# Side-chain swaps in a minibinder for pyridoxine/pyridoxamine 5'-phosphate oxidase

The target was bacterial pyridoxine/pyridoxamine 5'-phosphate oxidase, an enzyme that makes the active form of vitamin B6.

Target sequence: MSNTPEISALRREYVAAGLHRDDMLADPLAQFGEWMQAALQAHPDDATSMTLATADADGWPAARIVLLKRYDADGFCWFTDFRSEKGQHLQQNPQAELMFYWRGLERQVRIRGRVEQLTHADGETYFHQRPRGSQLSAAASTQSHPVDHRTTLEQRVAALDNAHAEGVIPCPETWGGYCLVPQQYEFWQGRENRLHDRFRYILTASGWMLERLQP

Starting minibinder, 66 residues: RSYYELFGFKSEEQSREFLKRFIEKYEPDVKLDYEALSEKEIFFYLLGLDIVYDDLIELLLEKALN

Structure prediction before any mutation:
């Protein structure tokens, strides 16, 4: 109850002030960091939710929500089953876009780039942070007991849990991480008159070039 | 080693409530007597949903478990 007035006050502050070129940092990663910090304050459990847009080799797009797990100068990372639609797309076409929408702040960020696969060791680290049920689910869906096609899901999970004796479940080779290496950012700030502010950073040979876009 | 702990819930009731809210929102035609489900039945329903819904259920588990 008490947090509702604070969220409303934050939203009014950001909407009323707008977004001016002089407010934009030279480094878009630093700019994203400031906006992520504001989002974490306003909606800590939703701030890292992002839309991942991918396309197959023919250019047919698909999108879904995933969680941003890490970001730094090397890029923006998430973890998934490589056999999923998004994994299959990225194997055929490494171009992708991330979109964050923070409704409480009337803010959107779009980040476009090429995606690289993280190491198996990186994948193992995040796999083992997941609940054990999720680890069992991923392992069972890879059919970790290949000699028995007739095994029910319950029997597969019990066999996996018994085989590892409540110990470490190996991270499947079909599960791991991706990292988007940014080539373009777009920052969008909503305003009361629907004349929103848009700024785009494009990576060039000389570094990041910032320009204001039409609403 | 309780079934609800395998997905990180703090109690059987927390896991039951999560399953109920998920089914009511994403599978509204499914009719279940949630109070009649055993702890094991709740777990295997959740595991099946995890396989089908993948990223969505990971998102919702993250929110439910802090």
């Amino acid at each position: 109850m008490s947090n509702t007035p604070e969220i409303s006050a934050l939203r009014r502050e950001y909407v009323a002030a707008g977004l001016h070129r002089d407010d934009m940092l030279a480094d878009p990663l630093a700019q994203f960091g400031e906006w992520m910090q504001a989002a974490l304050q306003a909606h800590p459990d939703d701030a890292t939710s992002m839309t991942l847009a991918t396309a197959d080799a023919d250019g047919w797009p698909a999108a879904r929500i995933v969680l941003l797990k890490r970001y730094d100068a090397d890029g923006f990372c998430w973890f998934t089953d490589f056999r999923s639609e998004k994994g299959q797309h990225l194997q055929q076409n490494p171009q992708a876009e991330l979109m964050f929408y923070w409704r409480g702040l009337e803010r959107q960020v779009r980040i476009r780039g090429r995606v690289e696969q993280l190491t198996h060791a990186d994948g193992e680290t995040y796999f083992h942070q997941r609940p054990r049920g999720s680890q069992l689910s991923a392992a069972a869906s890879t059919q970790s007991h290949p000699v028995d096609h007739r095994t029910t899901l319950e029997q597969r999970v019990a066999a996996l849990d018994n085989a590892h004796a409540e110990g470490v479940i190996p991270c499947p080779e079909t599960w791991g991480g991706y990292c988007l290496v940014p080539q373009q950012y777009e920052f969008w700030q909503g305003r009361e008159n629907r004349l929103h502010d848009r700024f785009r950073y494009i990576l060039t040979a000389s570094g990041w070039m910032l320009e204001r876009l039409q609403p | 080693r309780s079934y609800y702990e395998l997905f990180g819930f703090k109690s059987e009731e927390q896991s039951r409530e999560f399953l109920k809210r998920f089914i009511e929102k994403y599978e509204p035609d499914v009719k279940l007597d949630y109070e009649a489900l055993s702890e094991k039945e709740i777990f295997f329903y959740l595991l099946g949903l995890d396989i089908v819904y993948d990223d969505l259920i990971e998102l919702l588990l993250e929110k439910a478990l802090n």

The site included a helical surface, formed by target residues R132 to S141 and L153 to D161, and a strand carrying the nonpolar I65, V66 and L67. Target K69, K86 and R130 added positive charge, and D45 and D46 negative charge.

All structures and outcomes came from computational prediction, and nothing was measured in a laboratory. Each variant was compared with its parent, the best design up to that point, and every swap was in the binder.

## G8N

Predicted binding was stronger with G8N. The glycine, in a binder loop, had made no lasting contact, whereas asparagine rested against target P131. The added contact may have helped, as may a less flexible loop. This variant became the parent.

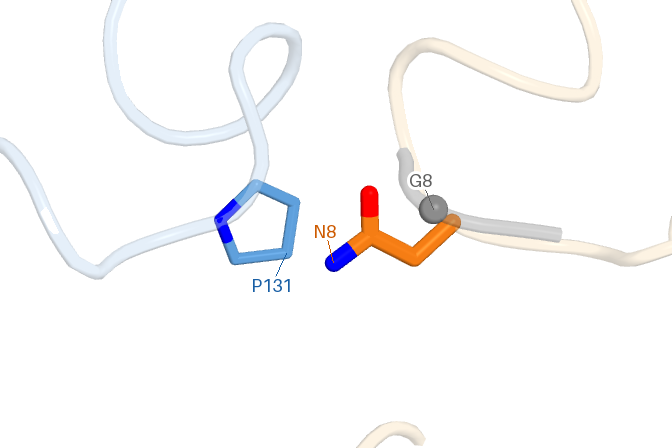
G8N beside target P131, with the old side chain in gray, the new one in orange and the target in blue. Dashes in these pictures mark polar contacts in a single prediction; the text goes by what most predictions agree on, which may be fewer bonds.

## F44E + E58S

This pair was expected to give a weaker binder and was dropped. In binder helix 3, F44 had lain against target E154 and V157; glutamate lost V157 and put a negative charge beside E154. In helix 4, E58S exchanged a salt bridge to target K69 for a hydrogen bond to S134. The binder also shifted, breaking the bridge from its D55 to target K86. Either swap could have been responsible.

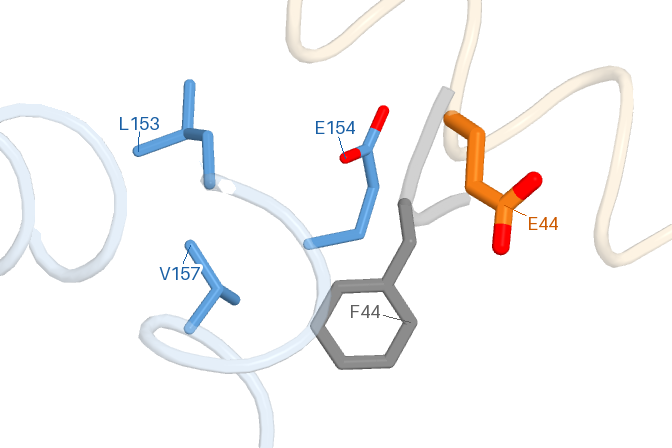
F44E with target L153, E154 and V157.

## R1H + F7S

Predicted binding became far weaker with R1H + F7S, and the parent was kept. Binder R1 had been near the like-charged target R132, while F7, in helix 1, had covered target G133 and S134. The variant could not be placed reliably, so its contacts were unknown, but losing the aromatic ring was a plausible cause.

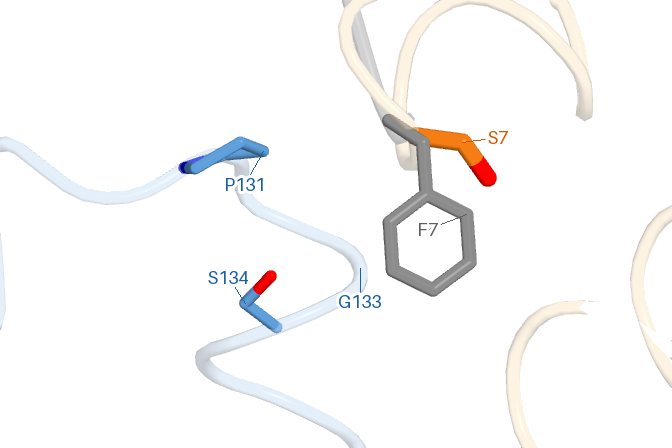
F7S laid onto the parent's pose, with target P131, G133 and S134.

## R1E + D54L

R1E + D54L weakened predicted binding and was set aside. The first swap removed a positive charge near target R132 without forming a steady contact. The second, in the loop before binder helix 4, traded a salt bridge to target K86 for a glancing touch on S84. That loss may have outweighed any relief from repulsion.

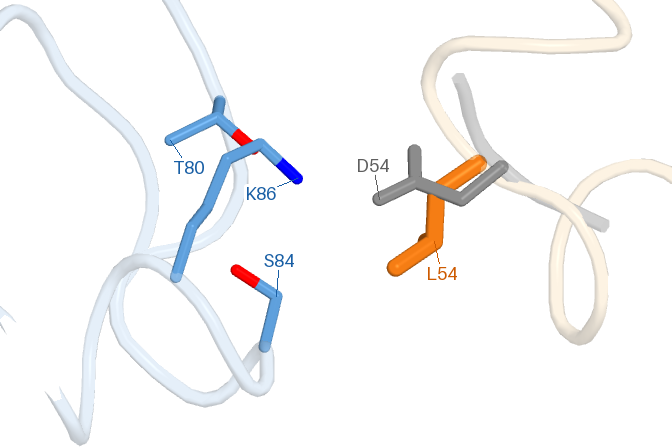
D54L with target T80, S84 and K86.

## D54E + E62N

The D54E + E62N variant was expected to be a stronger binder. Glutamate, one carbon longer than aspartate, kept the bridge to target K86 and added a hydrogen bond to T80. E62N, in helix 4, gave up a bridge to target K69 and only grazed L67. The longer reach at 54 offered a likely explanation, although neither swap was tested alone. Both were carried forward.

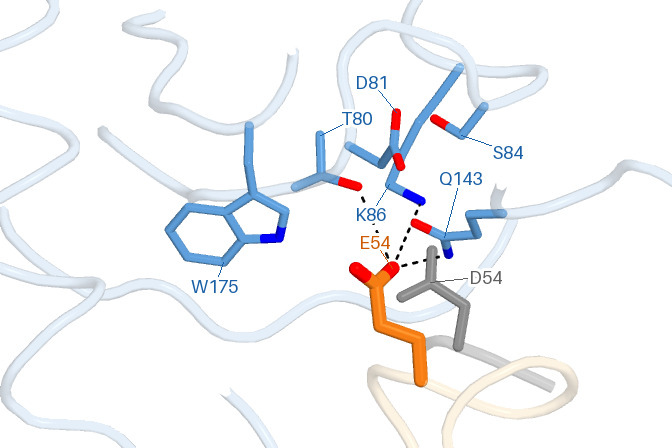
D54E among target residues including T80, S84 and K86.

## L6V + E54I

With L6V + E54I, predicted binding was much weaker, and neither swap was kept. Binder L6, in helix 1, had leaned on target R132 and formed backbone hydrogen bonds with R132 and G133. No dependable arrangement emerged for the variant. Isoleucine could not replace the polar bonds to target T80 and K86, and valine, branched close to the backbone, may have suited the helix poorly.

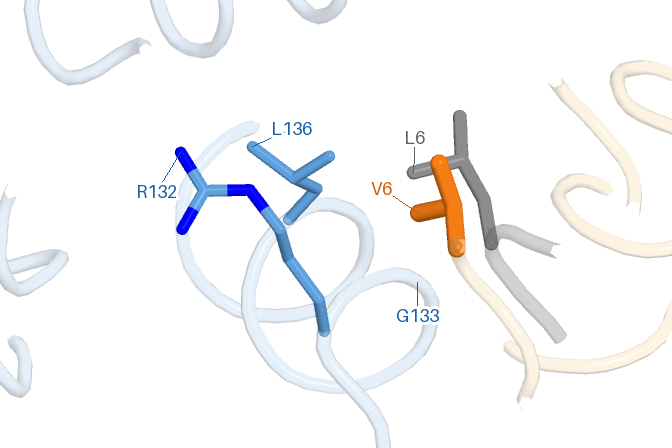
L6V with target R132, G133 and L136.

## I51L + E58K + L59V

These three swaps made predicted binding far weaker and were discarded. Binder position 51, in helix 3, kept target L153 but moved from S141 to S137, while V59, in helix 4, touched target I65 and V66 as well as L67. E58K lost the bridge to target K69 and brought a positive charge near R130. The charge reversal was the most obvious suspect, though it was not isolated.

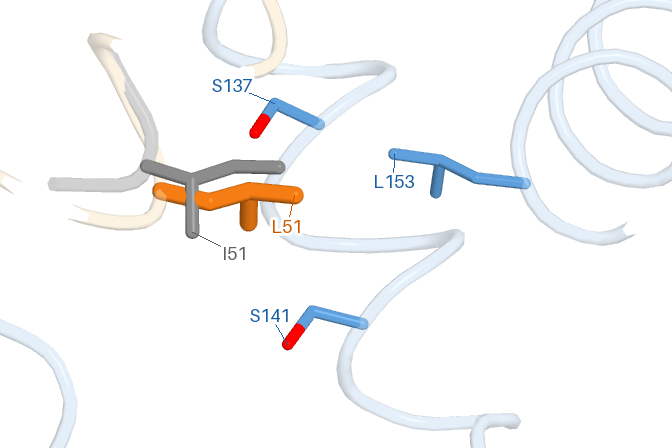
I51L with target S137, S141 and L153.

## L47I

Predicted binding was essentially unchanged by L47I. Both side chains, projecting from binder helix 3, met target S137 and L153, and isoleucine exchanged V157 for G133. The surface apparently accepted either nonpolar shape, and the parent kept its leucine.

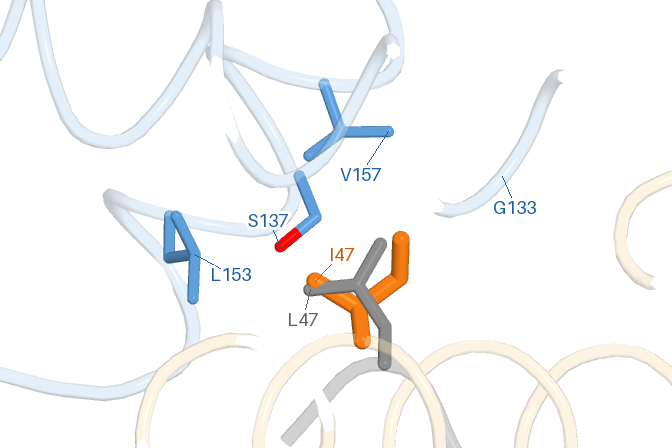
L47I with target G133, S137, L153 and V157.

## L6M + L47I + L60E

This combination was expected to be a much stronger binder. Methionine preserved leucine's contacts with target R132 and G133, binder I47 behaved as before, and position 60, in binder helix 4, had no steady partner with either residue. Elsewhere, binder R1, F43 and L56 gained contacts with target R132, V157 and I65, respectively.

Since L47I alone had been neutral, the gain presumably required L6M, L60E or both, but their own contacts did not explain it. All three swaps entered the parent.

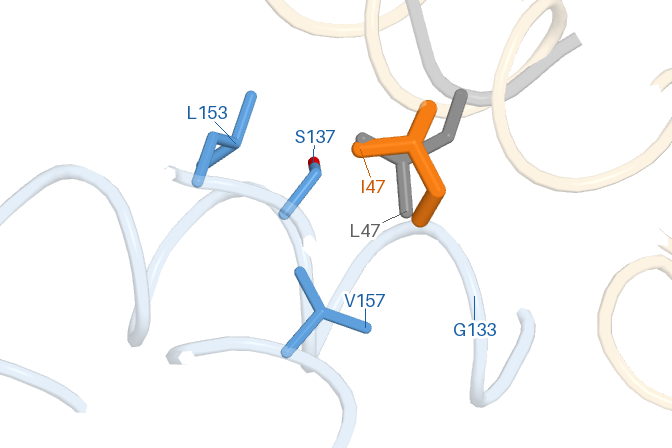
L47I in the triple variant, with target G133, S137, L153 and V157.

## M6I + E54N

Predicted binding was far weaker after M6I + E54N, so the parent stood. Isoleucine retained the contacts with target R132 and G133, but the neutral N54 lost the bridge to target K86 and merely brushed R130. Binder D55 also lost its hydrogen bond to the target L67 backbone. The result again suggested a need for an acid at 54, without excluding a cost from branching at 6.

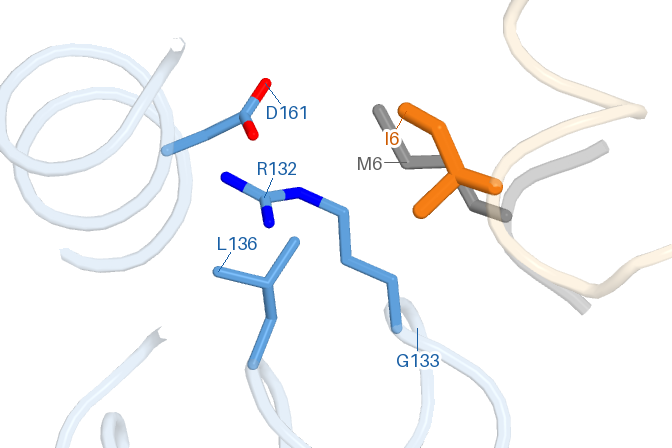
M6I with target R132, G133, L136 and D161.

## F44Y + D55P + E58T

This variant was expected to be a weaker binder and was not retained. Tyrosine still met target E154 and V157. Proline, early in binder helix 4, touched target I65 and L67 but lost the hydrogen bond to the L67 backbone, and binder T58 kept L67 but lost the K69 bridge. The bridge from binder E54 to target K86 also disappeared. Nonpolar contact seemed a poor substitute for these polar links.

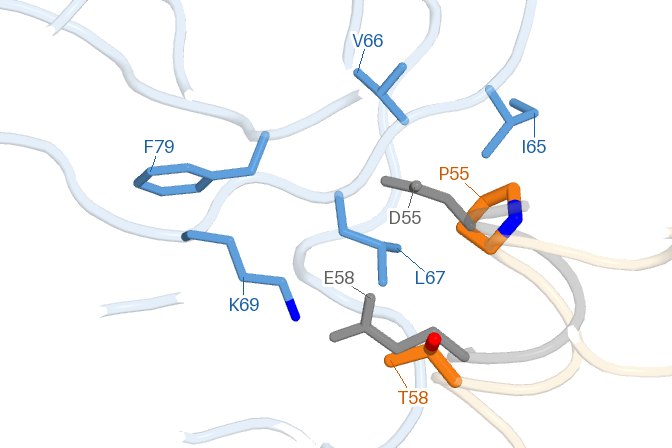
D55P and E58T with target I65, V66, L67, K69 and F79.

## F7I + F44V

Replacing both rings, as F7I + F44V, left predicted binding much weaker. Binder I7 lost target G133 and S134 and only skimmed P131, while the neighboring M6 lost its backbone bond to target R132. Binder V44 met target R150, L153 and E154 but no longer V157. Smaller, branched side chains seemed unable to stand in for one or both rings, and the parent kept both phenylalanines.

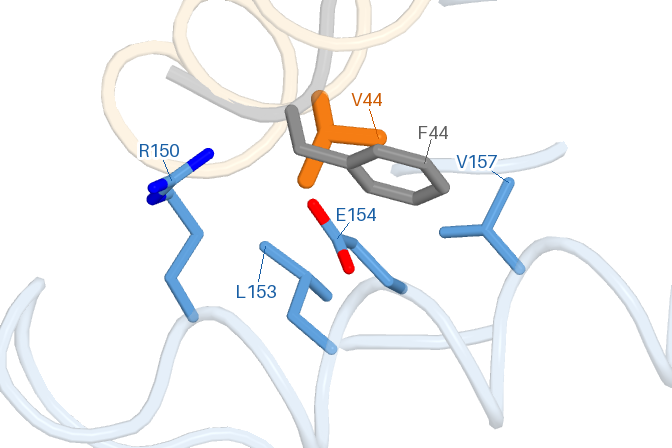
F44V with target R150, L153, E154 and V157.

## F44M + I47Q

F44M + I47Q was predicted to be a far weaker binder and was dropped. Methionine kept target E154 but exchanged V157 for R150. Glutamine lost target L153, touched V157, and hydrogen-bonded to S137 and the G133 backbone, while binder D50 lost its own bond to S137. The new bonds may not have repaid the cost of removing a polar group from water.

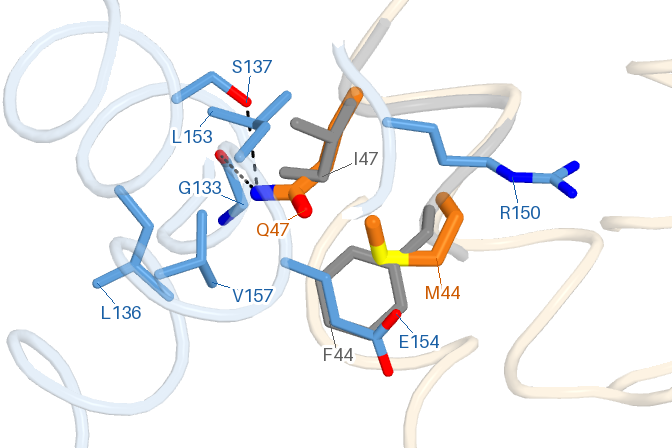
I47Q and F44M with target residues including G133, S137, R150, E154 and V157.

## E35F

E35F made no appreciable difference to predicted binding and was not adopted. Neither residue at this binder loop position engaged the target, which probably explained why so large a chemical change mattered so little.

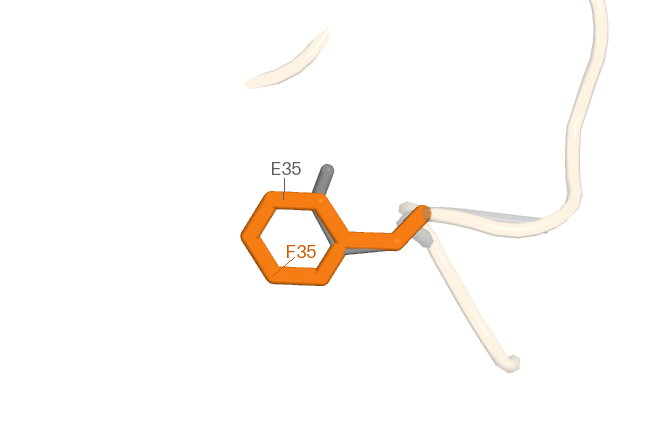
E35F, with no target residue close enough to be drawn.

## F43M + D55T + L59Q

Predicted binding was much weaker for this trio, and none of it was kept. In binder helix 3, F43M lost target V157. Binder T55 hydrogen-bonded to the backbone of target I65 instead of L67, and binder Q59 bonded to target S49 while still touching L67. Binder I47 and L56 lost target G133 and I65, respectively. The new polar bonds apparently failed to offset the lost packing.

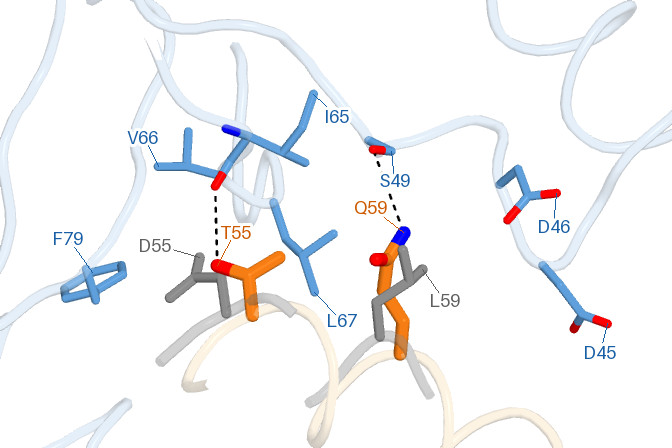
D55T and L59Q with target residues including S49, I65, V66 and L67.

## F44Y

On its own, F44Y left predicted binding about the same, and the parent kept F44. Tyrosine covered target E154 and V157 as phenylalanine had, so the extra hydroxyl appeared harmless. By inference, the earlier loss with F44Y + D55P + E58T involved the swaps at 55, 58 or both.

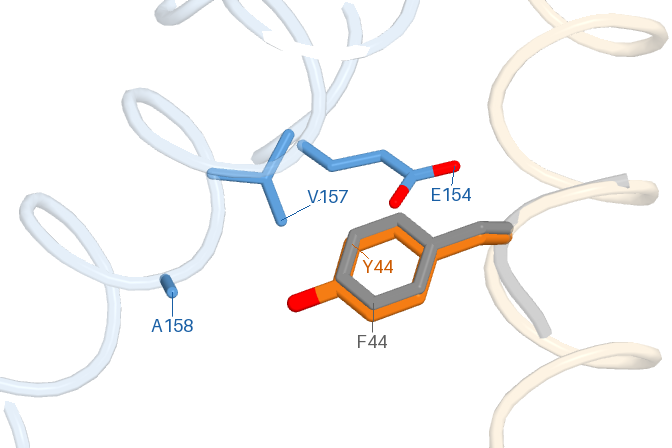
F44Y with target E154, V157 and A158.

## F7A + N8H + D55N

This variant was expected to be a far weaker binder and was discarded. In the parent, F7 had covered target G133 and S134, N8 had met target P131, and D55 had bonded to the target L67 backbone. The new placement was too uncertain to interpret, though the outcome matched those of the other variants lacking F7.

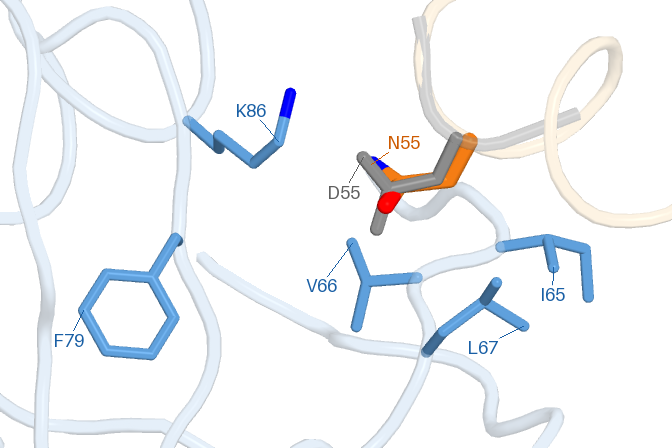
D55N with target I65, V66, L67, F79 and K86.

## The resulting design

The best design carried L6M + G8N + L47I + D54E + L60E + E62N, and its predicted binding was far stronger than that of the start.

Final sequence: RSYYEMFNFKSEEQSREFLKRFIEKYEPDVKLDYEALSEKEIFFYLIGLDIVYEDLIELELNKALN

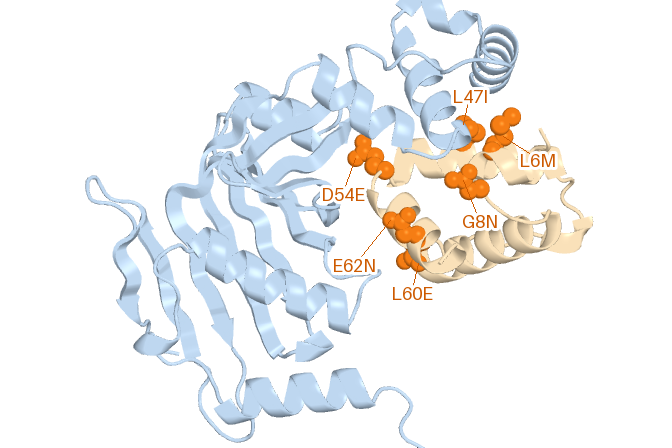
The final complex, with the target in pale blue, the binder in pale orange and the side chains that differ from the start as orange spheres.

## What the predictions favored

Most swaps came in groups, so these preferences were largely inferred. Against target P131 to S134, the predictions favored methionine or leucine at binder position 6, phenylalanine at 7 and asparagine at 8. Around target L153 to V157, they favored aromatic rings at 43 and 44 and leucine or isoleucine at 47.

Acids at binder 54 and 58 complemented target K86 and K69. Binder D50 bonded to target R130, S134 and S137, while binder D55, L56 and L59 held the strand from target I65 to L67.

The predictions argued against removing the rings at 7 and 44, neutralizing or reversing the acids at 54, 55 and 58, and making 47 or 59 polar, even when doing so added a hydrogen bond.